Engineer: The target is pseudouridine synthase from Eubacteriales.

Target sequence: MGDDGIRLNKFLSGAGICSRREADRLIEEGKVTVGGRTAVPGQKIKNGETVVCNGRTIAAGTKGAEEKPDRVLLAVHKPCGIVCTTSDKDRAPNIVDMVDCPVRIYPVGRLDKDSEGLILMTNQGDLVNRMMRGSSGHEKEYLVWIDRPVKPEFIQKMKKGVFLPELDVTTKPCFAEMTGEKSFRIILTQGLNRQIRRMCEQLGCKVRKLKRVRIMNIELGDLKAGESRPVSKKEYAELMRRLENTSGLSLKDRTVNEKGRTKKEKSRNDNPEVRTDKRKKAPGKRK

Starting minibinder sequence: LSPYYEMLKGMSFEEQVDWFVNYMMEVVLEQVLEGNLGMDDEKEIDELMDFIHESYFEDIEDDVADAVLDESVDRVLERLRKELKARQ

Structure prediction before any mutation:
């Protein structure tokens, strides 16, 4: 543990500005300065140095320890026309930019550009992982508007499952009910590619509007398009409880592997590293 | 500390890569099949893995953690291509 400073990419990550990999990209692009000088890849910084990243000054206090940002979990109302990806290929406005959170956040449970409604966003990679693993088993509730009157027969077919020829699969049974002459509510525990639109198309109608109003216990409520709010402590605790229950159900659907039998041939592309050695079993795997 | 720190600390570089690749394949493949990630845009997969990796490797030495991430992204992309081709 030498006192030769902290790696700049780790400093930026620990401050919640960006990931280590993104920090390295910004450094290579000349968008990061330390003490007024353009930073170089692999650079370390010491207490008291001022870092500027993309024009944003990060206060380099005299403390040597990383400051971790507070945990963030936001409920966001995504309007139509906003994308969830950060890809430069799409010229549409991005959800991350719209929310303008002071720390780096990632959308969980994305929506198509032409869909609207509830998205959760967090700065916690472990929560992203937990929410996305087995996300097909997570309840998602939608309000759907279509181009013709909703009939009881349509609702019954939606509830029983619809064969989607393009995906060669029949959708799982689900809850659905009429909400208006040309609208209905549907609760899915399945996340096939553009599923609701495909189901409607197979039954002879087009989706005019699609709005996600709930993910698990988190409801959109009165949140207006473009607005966001923190998920409350009560909501978070209940979400964690439901994620544990869904995880158990998901494990019932898969064969559990013994961790110890995964030692196999190595890749050629490795170097010895300085670090070591101590091994322990991780929770979360079952026989 | 990461909930997996003690396990990862006891692994070799090759074991860390294998573990993270297998761990990430479960979520990445599901998200690609659901249409939430684009296979033709490796940047999306890179960003997701980068974000998750930070939570699990934050207490592993920087050089090792970065090398594990770089190698793991390459292997996940390769496995995805094979899995998607096999499902045609």
């Amino acid at each position: 543990m030498g006192d030769d400073g902290i790696r700049l990419n780790k400093f930026l990550s620990g401050a919640g500005i960006c990931s280590r990999r993104e920090a390295d990209r910004l450094i290579e692009e000349g968008k990061v300065t330390v003490g007024g000088r353009t930073a170089v890849p692999g650079q370390k910084i010491k207490n008291g140095e001022t870092v500027v990243c993309n024009g944003r000054t990060i206060a380099a206090g005299t403390k040597g320890a990383e400051e971790k940002p507070d945990r963030v979990l936001l409920a966001v109302h995504k309007p139509c026309g906003i994308v969830c990806t950060t890809s430069d290929k799409d010229r549409a406005p991005n959800i991350v930019d719209m929310v303008d959170c002071p720390v780096r956040i990632y959308p969980v449970g994305r929506l198509d550009k032409d869909s609207e409604g509830l998205i959760l966003m967090t700065n916690q990679g472990d929560l992203v992982n937990r929410m996305m693993r087995g996300s097909s088993g997570h309840e998602k509730e939608y309000l759907v508007w279509i181009d013709r009157p909703v009939k009881p027969e349509f609702i019954q077919k939606m509830k029983k499952g619809v064969f989607l020829p393009e995906l060669d699969v029949t959708t799982k049974p689900c809850f659905a009910e009429m909400t208006g002459e040309k609208s209905f509510r549907i609760i899915l525990t399945q996340g096939l590619n553009r599923q609701i639109r495909r189901m409607c198309e197979q039954l002879g109608c087009k989706v005019r509007k699609l709005k996600r109003v709930r993910i698990m216990n988190i409801e959109l409520g009165d949140l207006k398009a473009g607005e966001s709010r923190p998920v409350s402590k009560k909501e978070y605790a209940e979400l964690m409880r439901r994620l544990e229950n869904t995880s158990g159900l998901s494990l019932k659907d898969r064969t559990v592997n013994e961790k110890g039998r995964t030692k196999k041939e190595k890749s050629r592309n490795d170097n010895p590293e300085v670090r070591t050695d101590k091994r322990k079993k991780a929770p979360g795997k079952r026989k | 500390l990461s909930p997996y720190y003690e396990m990862l600390k006891g692994m070799s570089f090759e074991e860390q890569v294998d573990w993270f690749v297998n761990y990430m394949m479960e979520v990445v493949l599901e998200q690609v099949l659901e249409g939430n990630l684009g296979m033709d845009d490796e940047k999306e997969i890179d960003e997701l893995m980068d974000f998750i990796h930070e939570s699990y490797f934050e207490d592993i030495e920087d050089d090792v953690a970065d090398a594990v991430l770089d190698e793991s992204v390459d292997r996940v992309l390769e496995r995805l291509r094979k899995e998607l081709k096999a499902r045609q």

Analyst: All structures and binding outcomes here are computed predictions, not assay measurements.

Engineer: Going by the predictions, should Q31M be avoided?

Analyst: Not necessarily; it's about neutral against the starting design. In the binder's helix 2, Gln31 rests against target Met132 and hydrogen-bonds to that residue's backbone and to target Ser135. Methionine gives up both bonds but lies against target Arg110 as well as Met132, in a shifted pose. The added packing may offset the lost bonds. The starting design remains the running best.

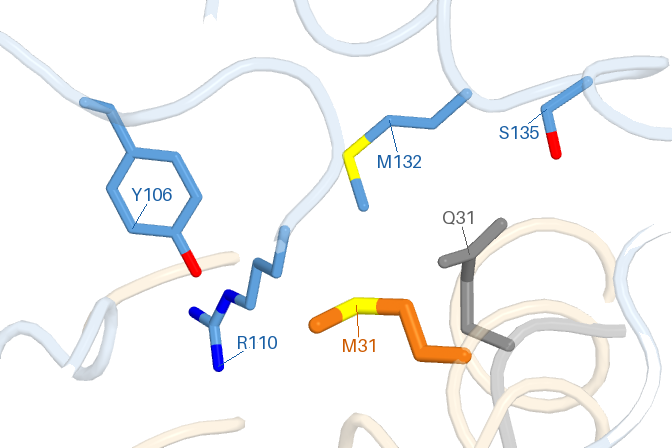
Q31M, with the old side chain in gray, the new one in orange, and target Tyr106, Arg110, Met132 and Ser135 in blue. Here and below, any dashes link polar atoms that lie close in one sampled model; some don't hold up in repeat predictions, and the text doesn't count them.

Engineer: Up, down, or flat: how does M7E affect predicted binding?

Analyst: Down, by a lot. Met7, in the binder's helix 1, has no stable contact with the target, and the glutamate variant cannot be placed on the target with confidence. Contacts don't explain this, though a charge here might disturb the binder's own fold. Met7 stays.

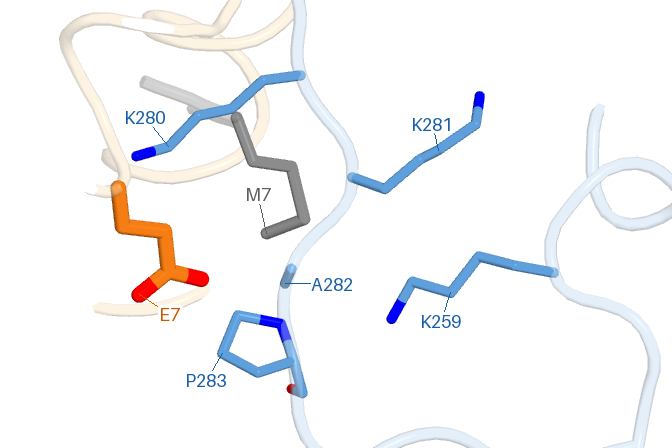
M7E overlaid on the earlier design's pose, with target Lys259, Lys280, Lys281, Ala282 and Pro283.

Engineer: Briefly: D50W and binding?

Analyst: Essentially no predicted effect. Asp50, in the binder's helix 3, sits against target Ser19, while tryptophan spreads across target Gly16, Cys18, Ser19 and Arg104. As the pose moves, though, binder Ser55 loses its hydrogen bonds to the target backbone and binder Asp66 loses its salt bridge to target Arg7. Gains and losses seem to cancel, and the substitution isn't kept.

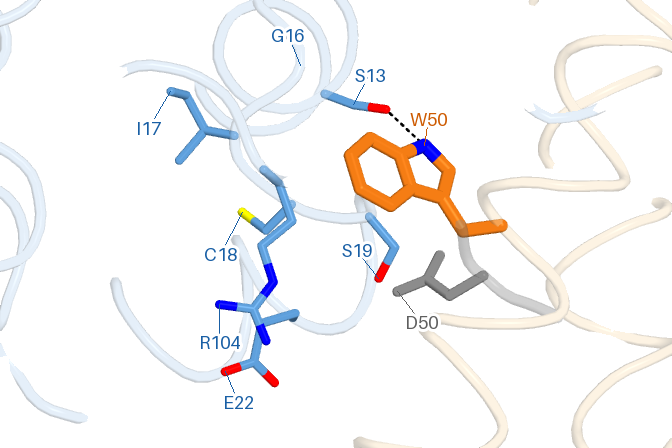
D50W with target Gly16, Cys18, Ser19 and Arg104.

Engineer: Does M7L make this a weaker binder of the target?

Analyst: No, modelled binding is about unchanged. Neither side chain keeps a hold on the target, although the pose shifts and binder Glu47 loses its hydrogen bond to target Thr86. Since leucine is tolerated and glutamate isn't, this helix 1 position probably prefers a nonpolar residue. The running best is unchanged.

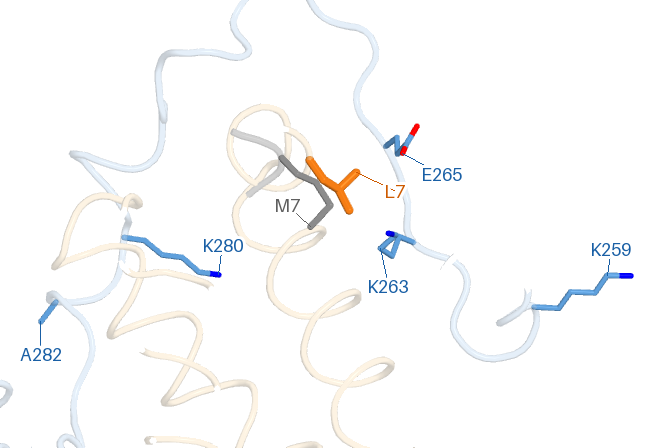
M7L with target Lys259, Lys263, Glu265, Lys280 and Ala282.

Engineer: Does L48F make it a better binder?

Analyst: No, it's predicted to be much the same. Leu48, in the binder's helix 3, nestles against target Tyr106 and Met132, and phenylalanine meets the same pair. This nonpolar patch appears to accept either side chain. In the adjusted pose, binder Asp50 and His53 gain polar contacts with target Arg20, while binder Asp46 loses its salt bridge to target Arg21 and binder Ile52 leaves target Val128. Leu48 stays.

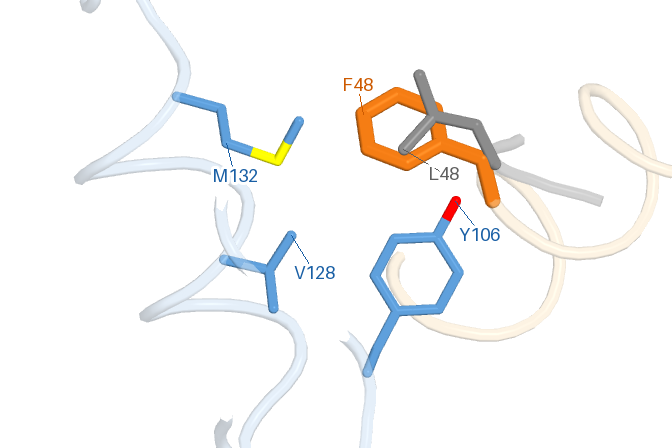
L48F with target Tyr106, Val128 and Met132.

Engineer: Should D62N be avoided?

Analyst: Yes, predicted binding drops sharply. Asp62, in the binder's helix 4, forms salt bridges with target Lys10 and Arg20. Asparagine is nearly the same size but neutral, and the variant has no reliable bound pose. That suggests the negative charge matters opposite this basic patch. The substitution is dropped.

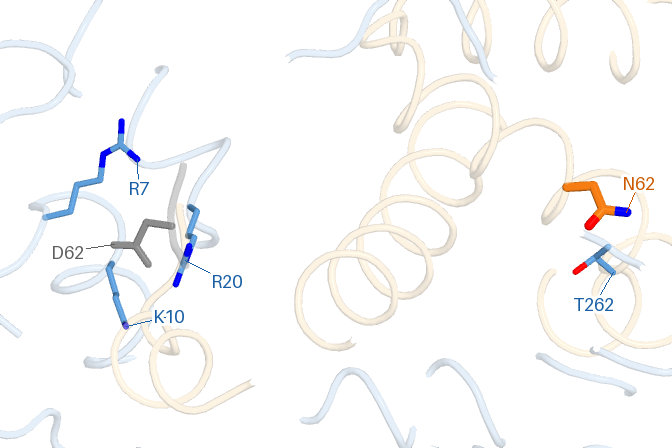
D62N overlaid on the earlier design's pose, with target Arg7, Lys10, Arg20 and Thr262.

Engineer: Up, down, or flat: what does M24I do to binding?

Analyst: Far down, in the prediction. Met24, in the binder's helix 2, only grazes target Arg133, and isoleucine makes no lasting contact. The pose changes, breaking hydrogen bonds from binder Gln31, Asn36 and Glu47 to target Ser135, Arg110 and Thr86, respectively. The effect may be indirect: isoleucine branches next to the backbone and could alter how the helix packs within the binder. Met24 stays.

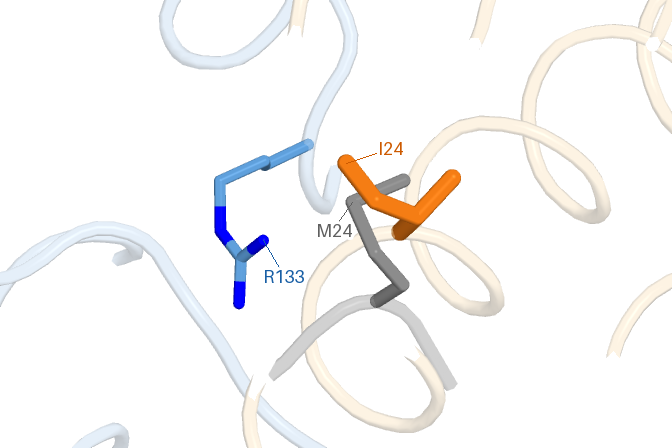
M24I with target Arg133.

Engineer: Briefly: D63F and binding?

Analyst: It's predicted to impair it severely. Asp63, in the binder's helix 4, forms a salt bridge with target Arg7. With phenylalanine, no trustworthy pose emerges, so there are no new contacts to interpret. Trading a charge partner for a bulky nonpolar ring is a plausible cause. Asp63 is retained.

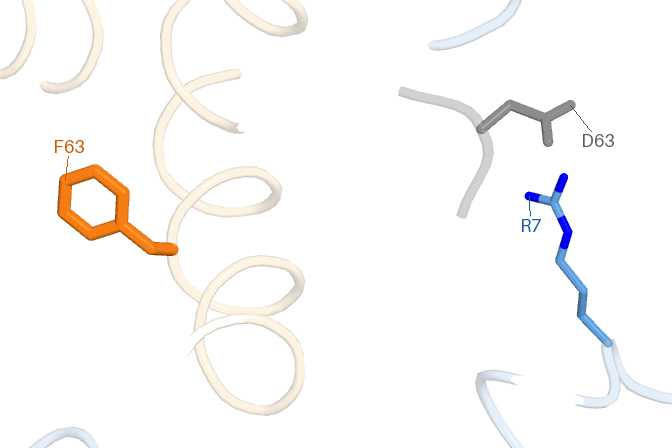
D63F overlaid on the earlier design's pose, with target Arg7.

Engineer: Does E61H make this a weaker binder?

Analyst: Yes, it's computed to be much weaker. Glu61 lies in the binder's loop before helix 4, and neither it nor histidine holds a contact with the target, so local contacts offer no explanation. The pose moves, and binder Gln31 and Asn36 lose their hydrogen bonds to target Ser135 and Arg110, as with M24I. The starting design is still the running best.

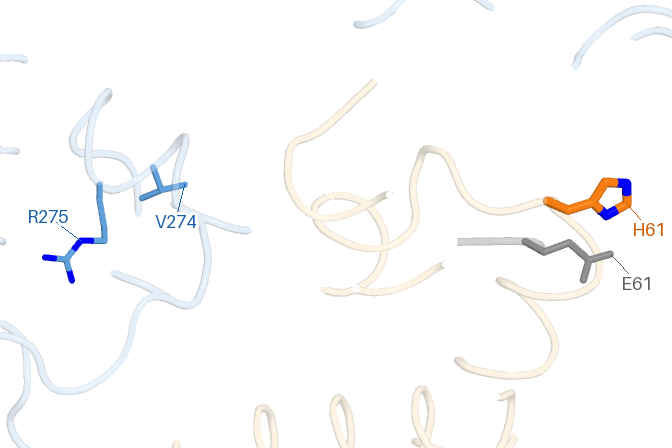
E61H with target Val274 and Arg275.

Engineer: Does D62E make it a better binder?

Analyst: Yes, it's predicted to. The longer acid in helix 4 exchanges aspartate's salt bridges to target Lys10 and Arg20 for one to target Lys44, and leans against target Arg7. In the new pose, binder Asp50 picks up target Arg20 through a salt bridge and a backbone hydrogen bond. Binder Asp46 trades its bridge to target Arg21 for a hydrogen bond to target Ser19.

Taken with D62N, this suggests that position 62 needs a negative charge, but that its partner can change. D62E is carried forward as the running best.

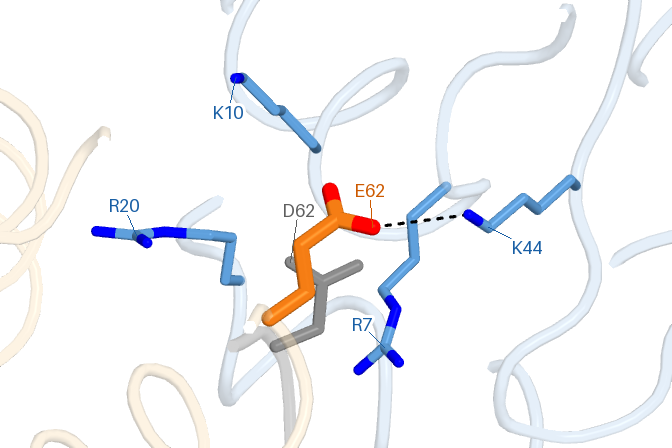
D62E with target Arg7, Lys10, Arg20 and Lys44.

Engineer: On that background, should D50V be avoided?

Analyst: Yes, expected binding falls steeply. Binder Asp50 now bridges to target Arg20 and Arg104, and also hydrogen-bonds with Arg20. Valine merely brushes target Ser19 and Arg21. With the change in pose, binder Asp46 and His53 lose hydrogen bonds to target Ser19 and Arg20, and binder Phe51 parts from target Ile105.

Tryptophan is tolerated here before D62E, so charge may not be the whole story. Valine perhaps fails because it supplies neither the acid's polar contacts nor the ring's broad surface, though the differing backgrounds limit that comparison. Asp50 stays.

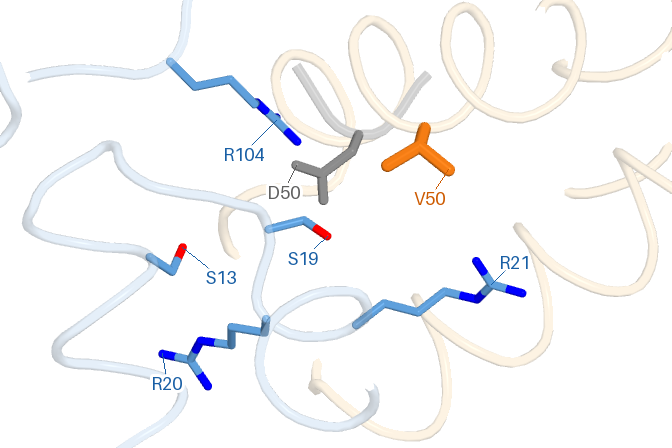
D50V with target Ser13, Ser19, Arg20, Arg21 and Arg104.

Engineer: Up, down, or flat: how does E34G affect binding?

Analyst: Down, as modelled. Glu34, in the binder's helix 2, hydrogen-bonds to target Ser136 and lies against target Gly191. Glycine has no side chain and only skims target Leu192 and Asn193. The binder repositions, losing its Gln31 bond to target Ser135 and its Ile52 contact with target Val128. Both the missing contacts and glycine's tendency to loosen helices could contribute. The variant is set aside.

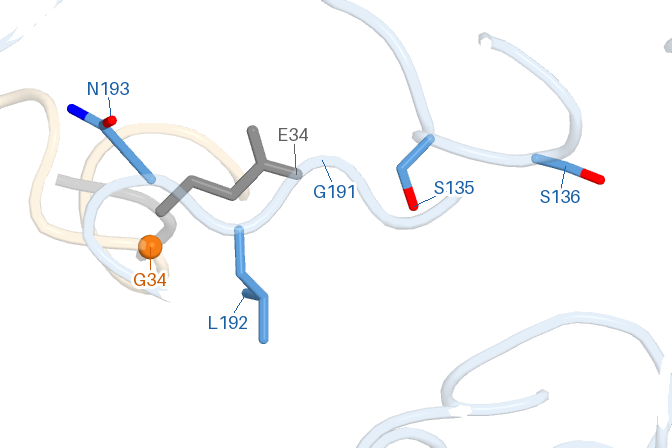
E34G with target Ser135, Ser136, Gly191, Leu192 and Asn193.

Engineer: Briefly: S55P and binding?

Analyst: No real effect is predicted. Ser55, in the binder's helix 3, hydrogen-bonds to the backbone of target Gly125 and Asp126. Proline loses those bonds but still fits against both residues. The shifted pose adds a salt bridge from binder Glu54 to target Lys10 and removes one from binder Asp66 to target Arg20. Proline often disrupts helices, and may be tolerated here because it falls near the end of one. The running best keeps Ser55.

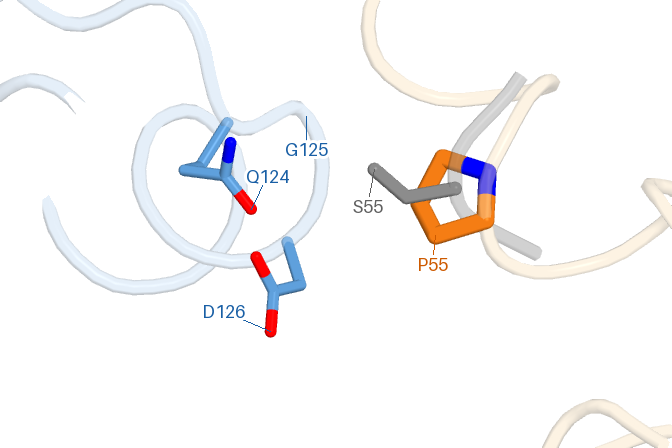
S55P with target Gln124, Gly125 and Asp126.

Engineer: Does N36R make this a weaker binder?

Analyst: Yes, far weaker by prediction. Asn36, in the binder's loop between helices 2 and 3, hydrogen-bonds through its backbone to target Arg110. Arginine could in principle keep a backbone bond, yet the variant has no dependable placement on the target. A long, positive side chain may be repelled by Arg110 or may reshape the loop. Asn36 stays.

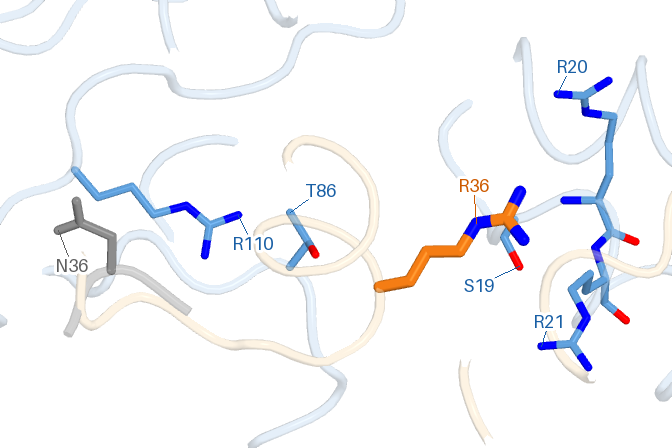
N36R overlaid on the earlier design's pose, with target Ser19, Arg20, Arg21, Thr86 and Arg110.

Engineer: Does Y23F make it a better binder?

Analyst: Yes, predicted binding improves. Tyr23, in the binder's helix 2, lies against target Asn129 and Arg133, with a hydrogen bond to Asn129 and another from its own backbone to Arg133. Phenylalanine lacks the hydroxyl and loses the Asn129 bond but keeps the rest. Elsewhere, binder Glu47 gains a salt bridge to target Arg104. The ring seems to be what counts, and the hydroxyl may not repay the cost of shedding its water, though the local contacts don't establish that. Y23F joins the running best.

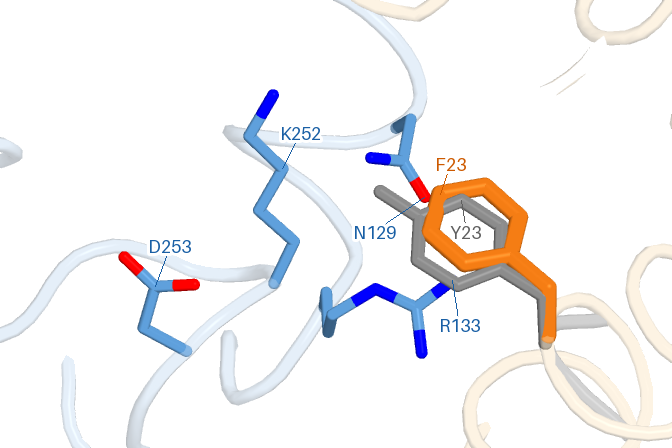
Y23F with target Asn129, Arg133, Lys252 and Asp253.

Engineer: Which design is best overall?

Analyst: D62E+Y23F, which has a confidently modelled interface and is predicted to bind better than the starting design.

Its sequence: LSPYYEMLKGMSFEEQVDWFVNFMMEVVLEQVLEGNLGMDDEKEIDELMDFIHESYFEDIEEDVADAVLDESVDRVLERLRKELKARQ

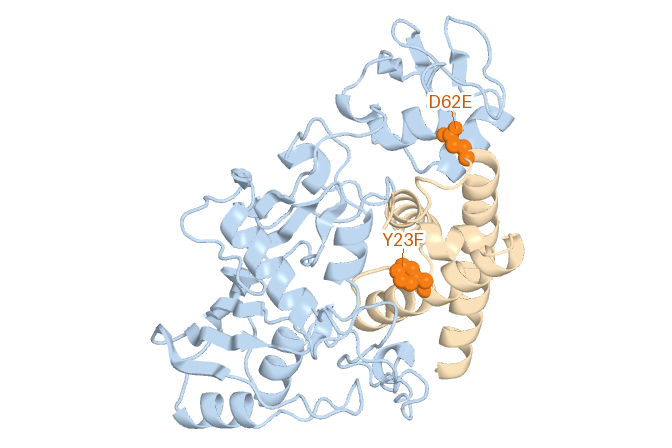
The whole D62E+Y23F complex, with the target in pale blue, the binder in pale orange and the substituted side chains as orange spheres.

Engineer: What does this target want from a binder?

Analyst: The predictions favor nonpolar packing flanked by acids. Binder Phe23, Val27, Leu48, Phe51 and Ile52 cover the surface around target Tyr106, Val128, Asn129, Met132 and Arg133. Phenylalanine is preferred to tyrosine at 23, and leucine or phenylalanine serves at 48. The case for the other three rests on modelled contacts alone.

The target's basic patch of Arg7, Arg20 and Lys44 favors acids at binder positions 62 and 63, with glutamate ahead of aspartate at 62. Binder Asp50 suits target Arg20 and Arg104, while binder Glu34 and Asn36 appear worth keeping for their contacts with target Ser136 and Arg110. Binder positions 31 and 55 are more forgiving, each accepting a residue that keeps the packing without the hydrogen bonds.

The predictions argue against removing the charge at binder position 62 or 63, and against valine at 50, glycine at 34 or arginine at 36. They also favor keeping a nonpolar residue at 7, methionine at 24 and glutamate at 61, even though these positions have little or no contact with the target.